# Fitting a helical minibinder to a WapI family immunity protein

A surface that mixes aromatic rings with acidic side chains poses an awkward chemical problem. Covering the rings means pushing water away, yet a carboxylate that loses its water needs another polar partner. One such surface belongs to the target here, a WapI family immunity protein from Angelakisella massiliensis, which was paired with a 69-residue helical minibinder.

Target sequence: MARVHELTADAFELKLECKTFEEDLEYPVNTILTVSVCSDGFSAVTTMDIGIKALARFSKELWQLYETLSGKARLEEPYGMGDFIEFQAVKWGYIEAAGVLHHKCSQQQLSFKNEFDQTCLRHFAKELFHQYRDYLDR

Starting binder sequence: MSEEVKEFLEEVIEGIKDEENKAIGRRLLNLAGDSPFRQRVLYKFLLAHYPKDDKEKVKAIEELLKEVS

Every structure and binding outcome described here was computed, and none was measured. Each design was made from the best one so far, the incumbent, and compared with it.

At the start, the binder's third helix lay across target strand residues including Phe21, Ile32 and Asp49, and reached into the surrounding loops. Its second helix met the target's loop tyrosines, Tyr27 and Tyr79.

## The third helix across the target's strands

The first design combined Leu28Glu + Phe37Trp + Arg38Glu + Lys52Arg. In the starting binder, Leu28 rested on the target's Tyr79, while Phe37 covered a target patch formed by Phe21, Val29, Asn30, Thr31, Ile32 and Asp49. Binder Arg38 made a salt bridge to target Asp24 and lay against Tyr27, and binder Lys52 only grazed the target's Cys105 and Gln107.

If these substitutions were made, binding would probably be severely compromised. The variant could not be placed reliably on the target, so the starting design stayed. Putting a negative charge beside target Asp24 was a plausible cause, though the four changes could not be separated.

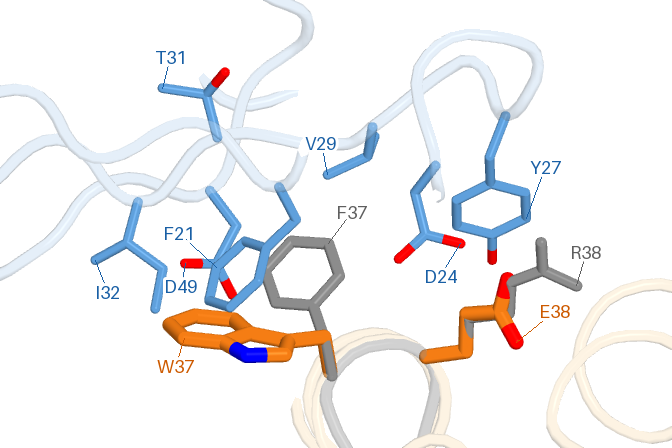
Phe37Trp and Arg38Glu are laid onto the earlier design's pose near target Phe21, Asp24, Tyr27 and Ile32, with old side chains in gray, new ones in orange and target residues in blue. In every panel, a dashed line is a polar contact in that particular model; the discussion ignores those that don't recur across predictions.

Phe37Met changed only the ring covering the patch around target Phe21 and Ile32. What it produced was tighter predicted binding, and this design became the incumbent.

Met37 still touched the target's Phe21, Asn30, Ile32 and Asp49. Nearby, binder Ser35 gained a hydrogen bond to target Asp24, and binder Val41 came against target Tyr27. Removing a rigid, bulky ring may have let the helix settle more comfortably.

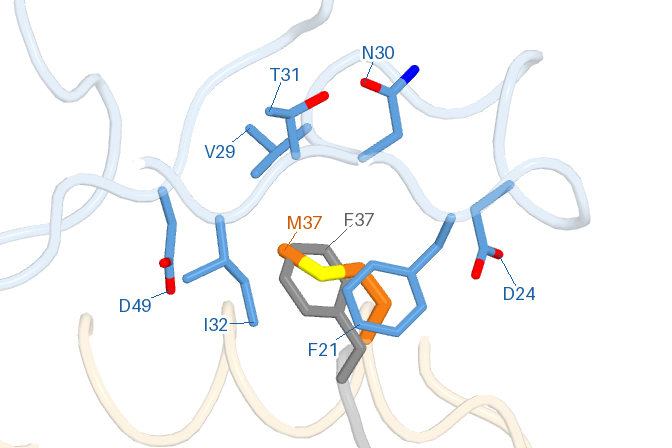
Phe37Met is shown among target residues including Phe21, Asn30, Ile32 and Asp49.

Farther along the helix, Leu47Met replaced a leucine that leaned on the target's Cys105. Upon this substitution, the complex was predicted to form about as readily as before, and leucine was kept. Methionine touched the same cysteine, suggesting that either of these similarly sized nonpolar side chains could serve.

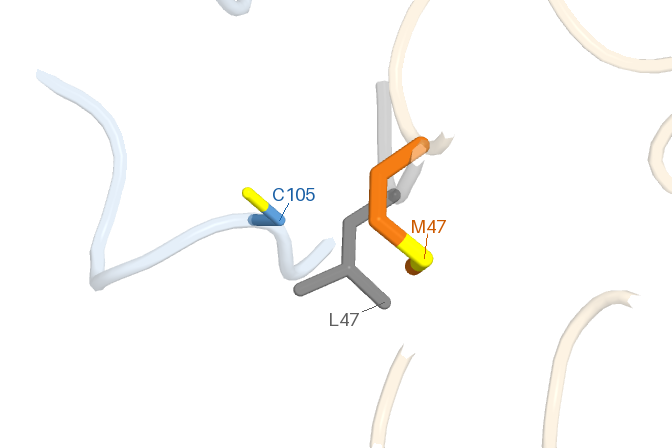
Leu47Met is shown beside target Cys105.

## Where the binder met the target's loops

The next design carried Ser35Gly + Arg38His + Arg40Gln + His49Asn. The binder's Ser35, in the loop before the third helix, and Arg38 both engaged target Asp24. Binder Arg40 lay on the target's Ile32, hydrogen-bonded to its Thr47 and paired with its Asp49, while binder His49 scarcely reached target Gly80.

In this variant, the predicted bond with the target was far weaker than in the incumbent, and no dependable arrangement emerged. Losing arginines that faced aspartates probably hurt, although glycine could also have loosened the binder's loop.

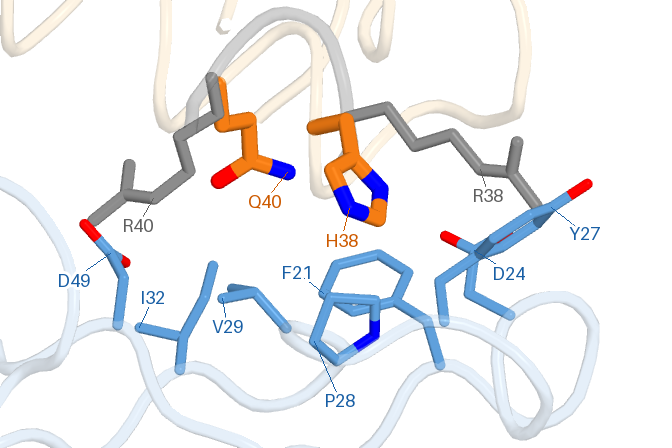
Arg38His and Arg40Gln are shown near target Asp24, Tyr27, Ile32 and Asp49.

Arg38Ile altered just one of those arginines, the one that paired with target Asp24 and lay against Tyr27. After this substitution, the modelled binder held on much more loosely than the incumbent did.

Isoleucine still touched target Tyr27 but could not form the salt bridge. The binder's Ser35 also lost its hydrogen bond, and its Leu31 and Val41 came away from that tyrosine. New contacts elsewhere, including a hydrogen bond from binder His49 to the backbone of target Gly80, did not compensate. Position 38 apparently needed arginine's charge and reach as well as its nonpolar stem.

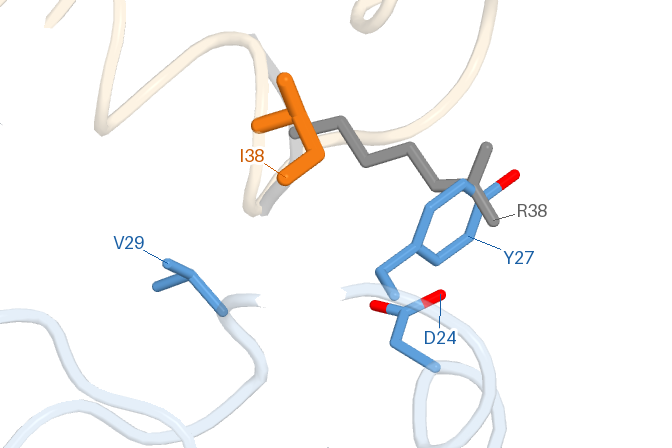
Arg38Ile is shown with target Asp24, Tyr27 and Val29.

Ala48Glu replaced a methyl group near the end of the third helix that nestled against the target's Gly80 and Met81. If it were made, binding would be expected to suffer greatly. The prediction offered no trustworthy complex, and alanine stayed. Most likely, a spot so close to the target's loop had neither room for glutamate nor a partner for its charge.

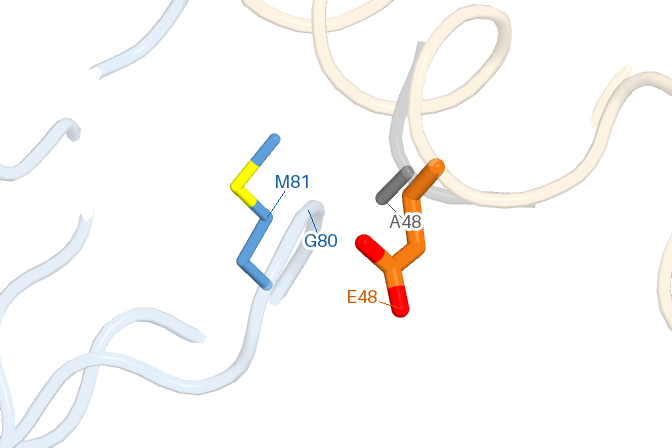
Ala48Glu is shown against target Gly80 and Met81.

Back in the binder's loop, Ser35Lys exchanged the serine that hydrogen-bonded to target Asp24. What this produced was tighter computed binding, and Lys35 joined Met37 in the incumbent.

The hydrogen bond had become a salt bridge to the same aspartate. A long, flexible side chain with a positive tip probably suited this acidic loop better than a short, neutral one.

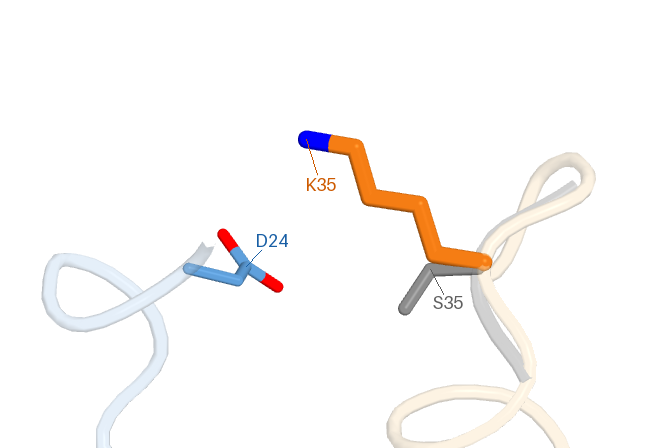
Ser35Lys is shown beside target Asp24.

Lys35Asp + Val41Ile + Lys44Ser + Ala48Glu changed that lysine along with three positions on the third helix. Binder Val41 sat among the target's Tyr27, Val29 and Tyr79, and binder Ala48 beside target Gly80. Binder Lys44 formed salt bridges with the target's Asp49 and Glu77 and touched its Cys105.

Upon these substitutions, the complex was predicted to form far less readily, with no convincing placement of the binder. Ala48Glu had been damaging alone, and stripping positive charge from an acidic site may have added to the harm. Nothing could be concluded about Val41Ile or Lys44Ser individually.

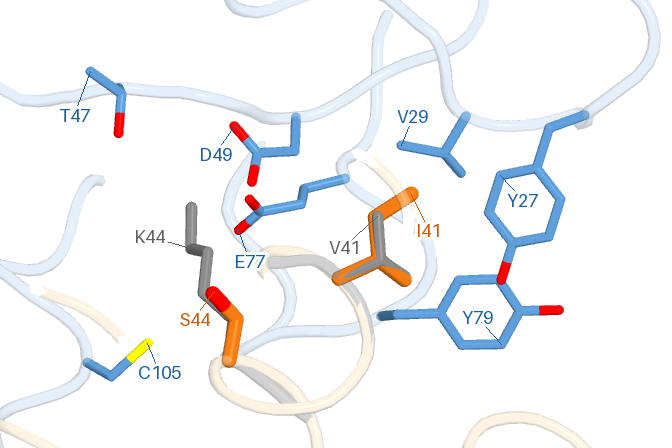
Val41Ile and Lys44Ser are laid onto the earlier design's pose near target Tyr27, Val29, Asp49, Glu77 and Tyr79.

## The second helix and the target's tyrosines

Ile24Phe changed a second-helix residue that rested on the target's Tyr79. In this variant, the computed bond with the target was weaker than in the incumbent, which kept its place.

Phenylalanine still met the tyrosine, but binder Leu28 no longer did. Binder Leu31 also left target Tyr27, and binder Lys35 lost its salt bridge, despite some gains along the third helix. The larger ring may have propped this side of the binder away from the target.

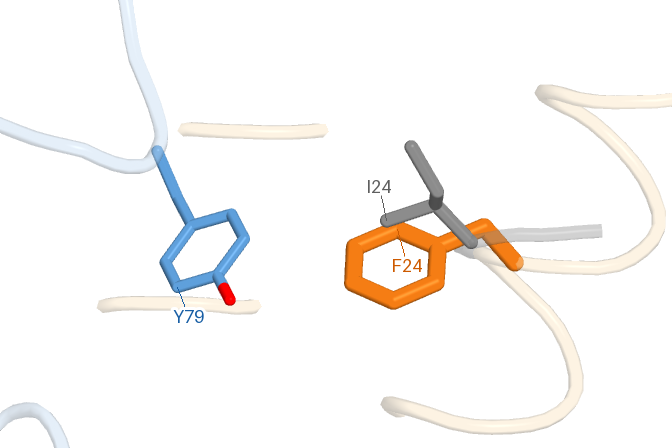
Ile24Phe is shown next to target Tyr79.

Then came Ile24Glu + Leu31Glu + Pro36Met + Lys66Glu. The binder's Ile24 and Leu31 lay against target Tyr79 and Tyr27, respectively. Its Pro36, at the start of the third helix, and Lys66, in the fourth, had no lasting contact with the target. After these substitutions, the binder was predicted to hold on more tightly than the incumbent did, and all four were carried forward.

Binder Glu24 hydrogen-bonded to target Tyr79, and binder Glu31 to target Tyr27 while still lying against it. The new Met36 reached target Phe21, and Glu66 formed a salt bridge with target Lys104. Binder Lys44 also gained hydrogen bonding to target Thr47, including its backbone. The glutamates plausibly fitted because each found a hydroxyl or a positive charge, but no single substitution could be given the credit.

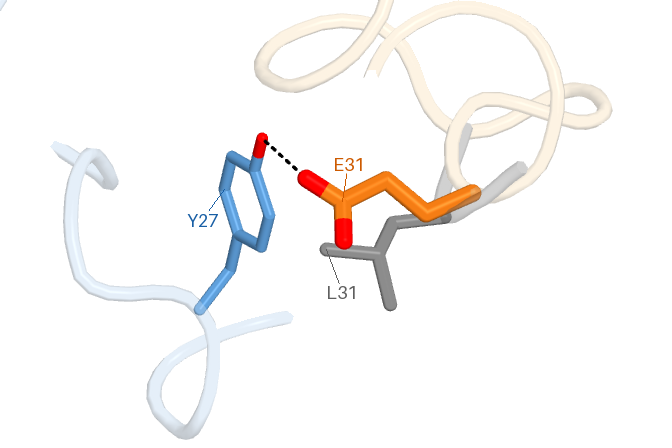
Leu31Glu is shown next to target Tyr27.

## The middle of the interface and its flanks

Met37Thr shortened the side chain that by now spanned the target's Phe21, Val29, Asn30, Thr31, Ile32 and Asp49. If it were made, binding would probably be about the same, so methionine stayed.

Threonine touched only target Phe21 and Ile32, and binder Val41 lost contact with target Tyr27. Broad coverage of this patch therefore seemed unnecessary. That fitted the idea that methionine's earlier advantage came from shedding the phenyl ring.

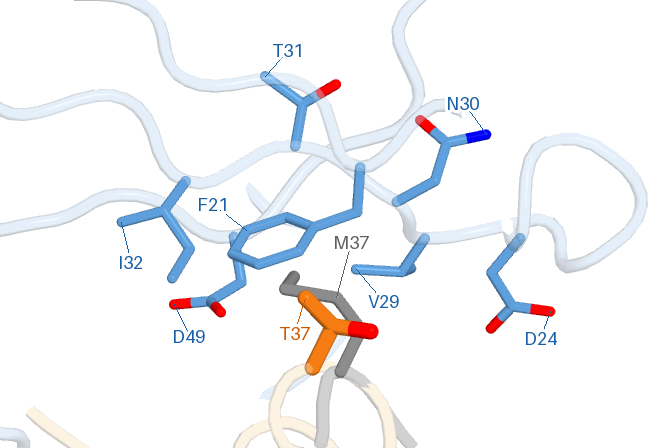
Met37Thr is shown among target residues including Phe21, Val29, Ile32 and Asp49.

Val41Arg replaced the compact residue tucked among the target's Tyr27, Val29 and Tyr79. What it produced was much weaker predicted binding.

Arginine touched and hydrogen-bonded to both tyrosines but no longer met target Val29. Binder Leu28 lost target Tyr79, and binder Lys44 lost its hydrogen bonding to target Thr47. A long, charged side chain probably disrupted this snug, largely nonpolar spot at a cost that its new hydrogen bonds could not repay.

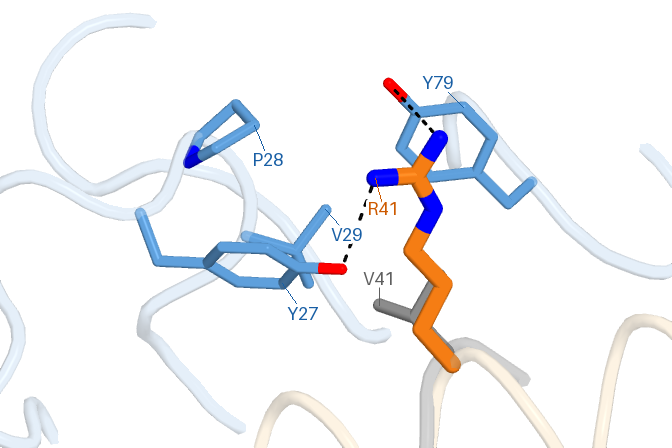
Val41Arg is shown with target Tyr27, Pro28, Val29 and Tyr79.

On the second helix, Arg27Glu reversed the charge of a binder residue that hydrogen-bonded to target Tyr79. Upon this change, the modelled complex formed about as readily as before, and the incumbent stood. The glutamate made no persistent target contact, and binder Glu31 stopped lying against target Tyr27. The arginine's hydrogen bond seemed dispensable, perhaps because water could take its place.

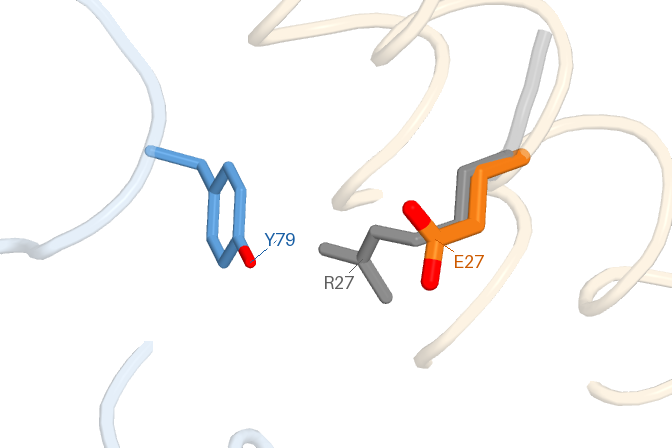
Arg27Glu is shown near target Tyr79.

Met36Arg + Arg38Phe + Arg40Met + Lys44Leu rewrote much of the third helix's contact face. Binder Met36 had touched target Phe21. The binder's Arg38 by now paired with the target's Asp24 and Glu26, its Arg40 with target Asp49, and its Lys44 with target Asp49 and Glu77.

In this variant, the predicted bond was far weaker than in the incumbent, and the binder found no well-defined position. Nonpolar replacements would have left the target's carboxylates without partners, which an arginine at position 36 was presumably ill placed to remedy.

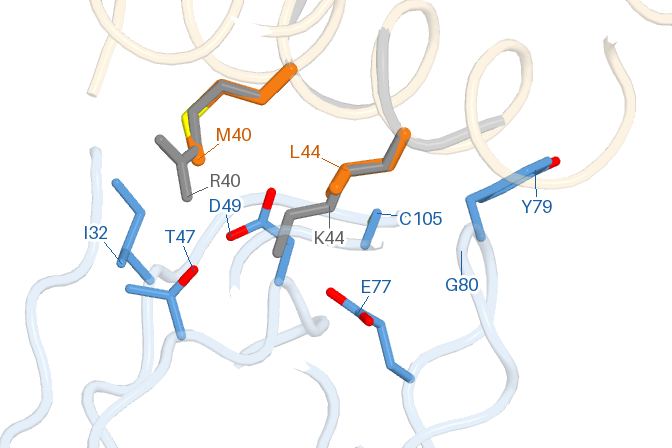
Lys44Leu and Arg40Met are laid onto the earlier design's pose near target Ile32, Thr47, Asp49 and Glu77.

Glu31Arg swapped the second-helix glutamate that touched and hydrogen-bonded to target Tyr27. After this substitution, the binder was expected to hold on about as tightly as the incumbent, and glutamate was retained. Arginine made no stable contact with the target, which suggested that Glu31's hydrogen bond was not the main source of the earlier four-substitution gain.

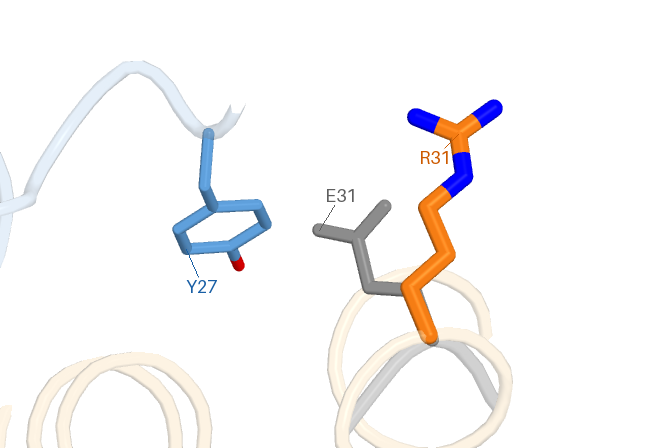
Glu31Arg is shown near target Tyr27.

Val41Met put a longer but still nonpolar side chain where valine met the target's Tyr27, Val29 and Tyr79. If it were made, binding would probably be compromised, so valine stayed.

Methionine kept those neighbours, and binder Glu24 came to rest on target Tyr79. However, binder Met37 lost target Val29, and binder Arg38 lost its salt bridge to target Glu26. Together with the larger penalty for arginine, this suggested that extra length at position 41 was unwelcome even without a charge.

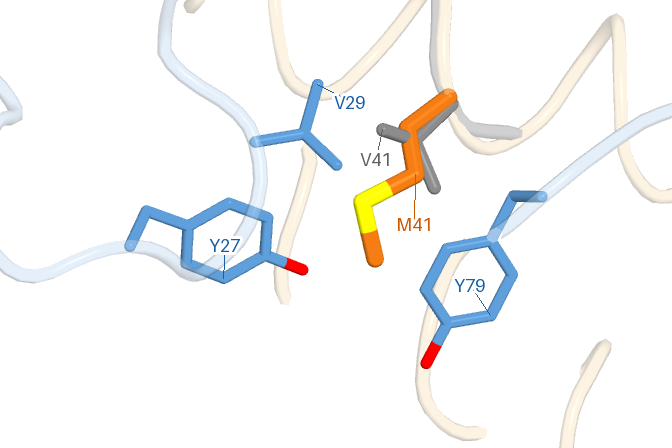
Val41Met is shown among target Tyr27, Val29 and Tyr79.

## The interface as a whole

The best design carried Ile24Glu + Leu31Glu + Ser35Lys + Pro36Met + Phe37Met + Lys66Glu, and its predicted binding was far better than that of the starting design.

Final binder sequence: MSEEVKEFLEEVIEGIKDEENKAEGRRLLNEAGDKMMRQRVLYKFLLAHYPKDDKEKVKAIEELLEEVS

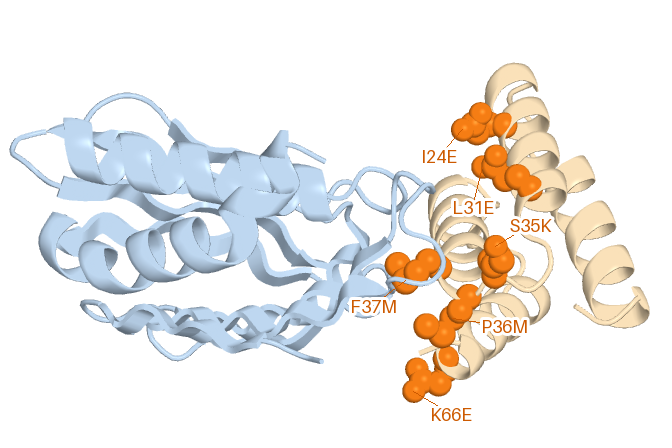
The whole final complex is shown with the target in pale blue, the binder in pale orange and the side chains that differ from the start as orange spheres.

The predictions favored a third helix that met the target's acids with long, positive side chains. The clearest cases were the binder's Arg38, facing target Asp24 and Glu26, and Lys35 in the preceding loop, facing target Asp24. Binder Arg40 and Lys44 served the region around target Asp49 and Glu77, although they were only ever changed alongside other residues.

Between those charges, the predictions favored modest size. On the binder, that meant methionine or threonine at position 37, compact valine at 41, leucine or methionine at 47, and alanine at 48. The flanks allowed more choice: binder positions 27 and 31 accepted either charge, while Glu24, Met36 and Glu66 were supported only as part of a group.

The changes to avoid, by these predictions, were trading the central salt bridges for nonpolar contact, lengthening binder position 41, and placing phenylalanine at 24 or glutamate at 48.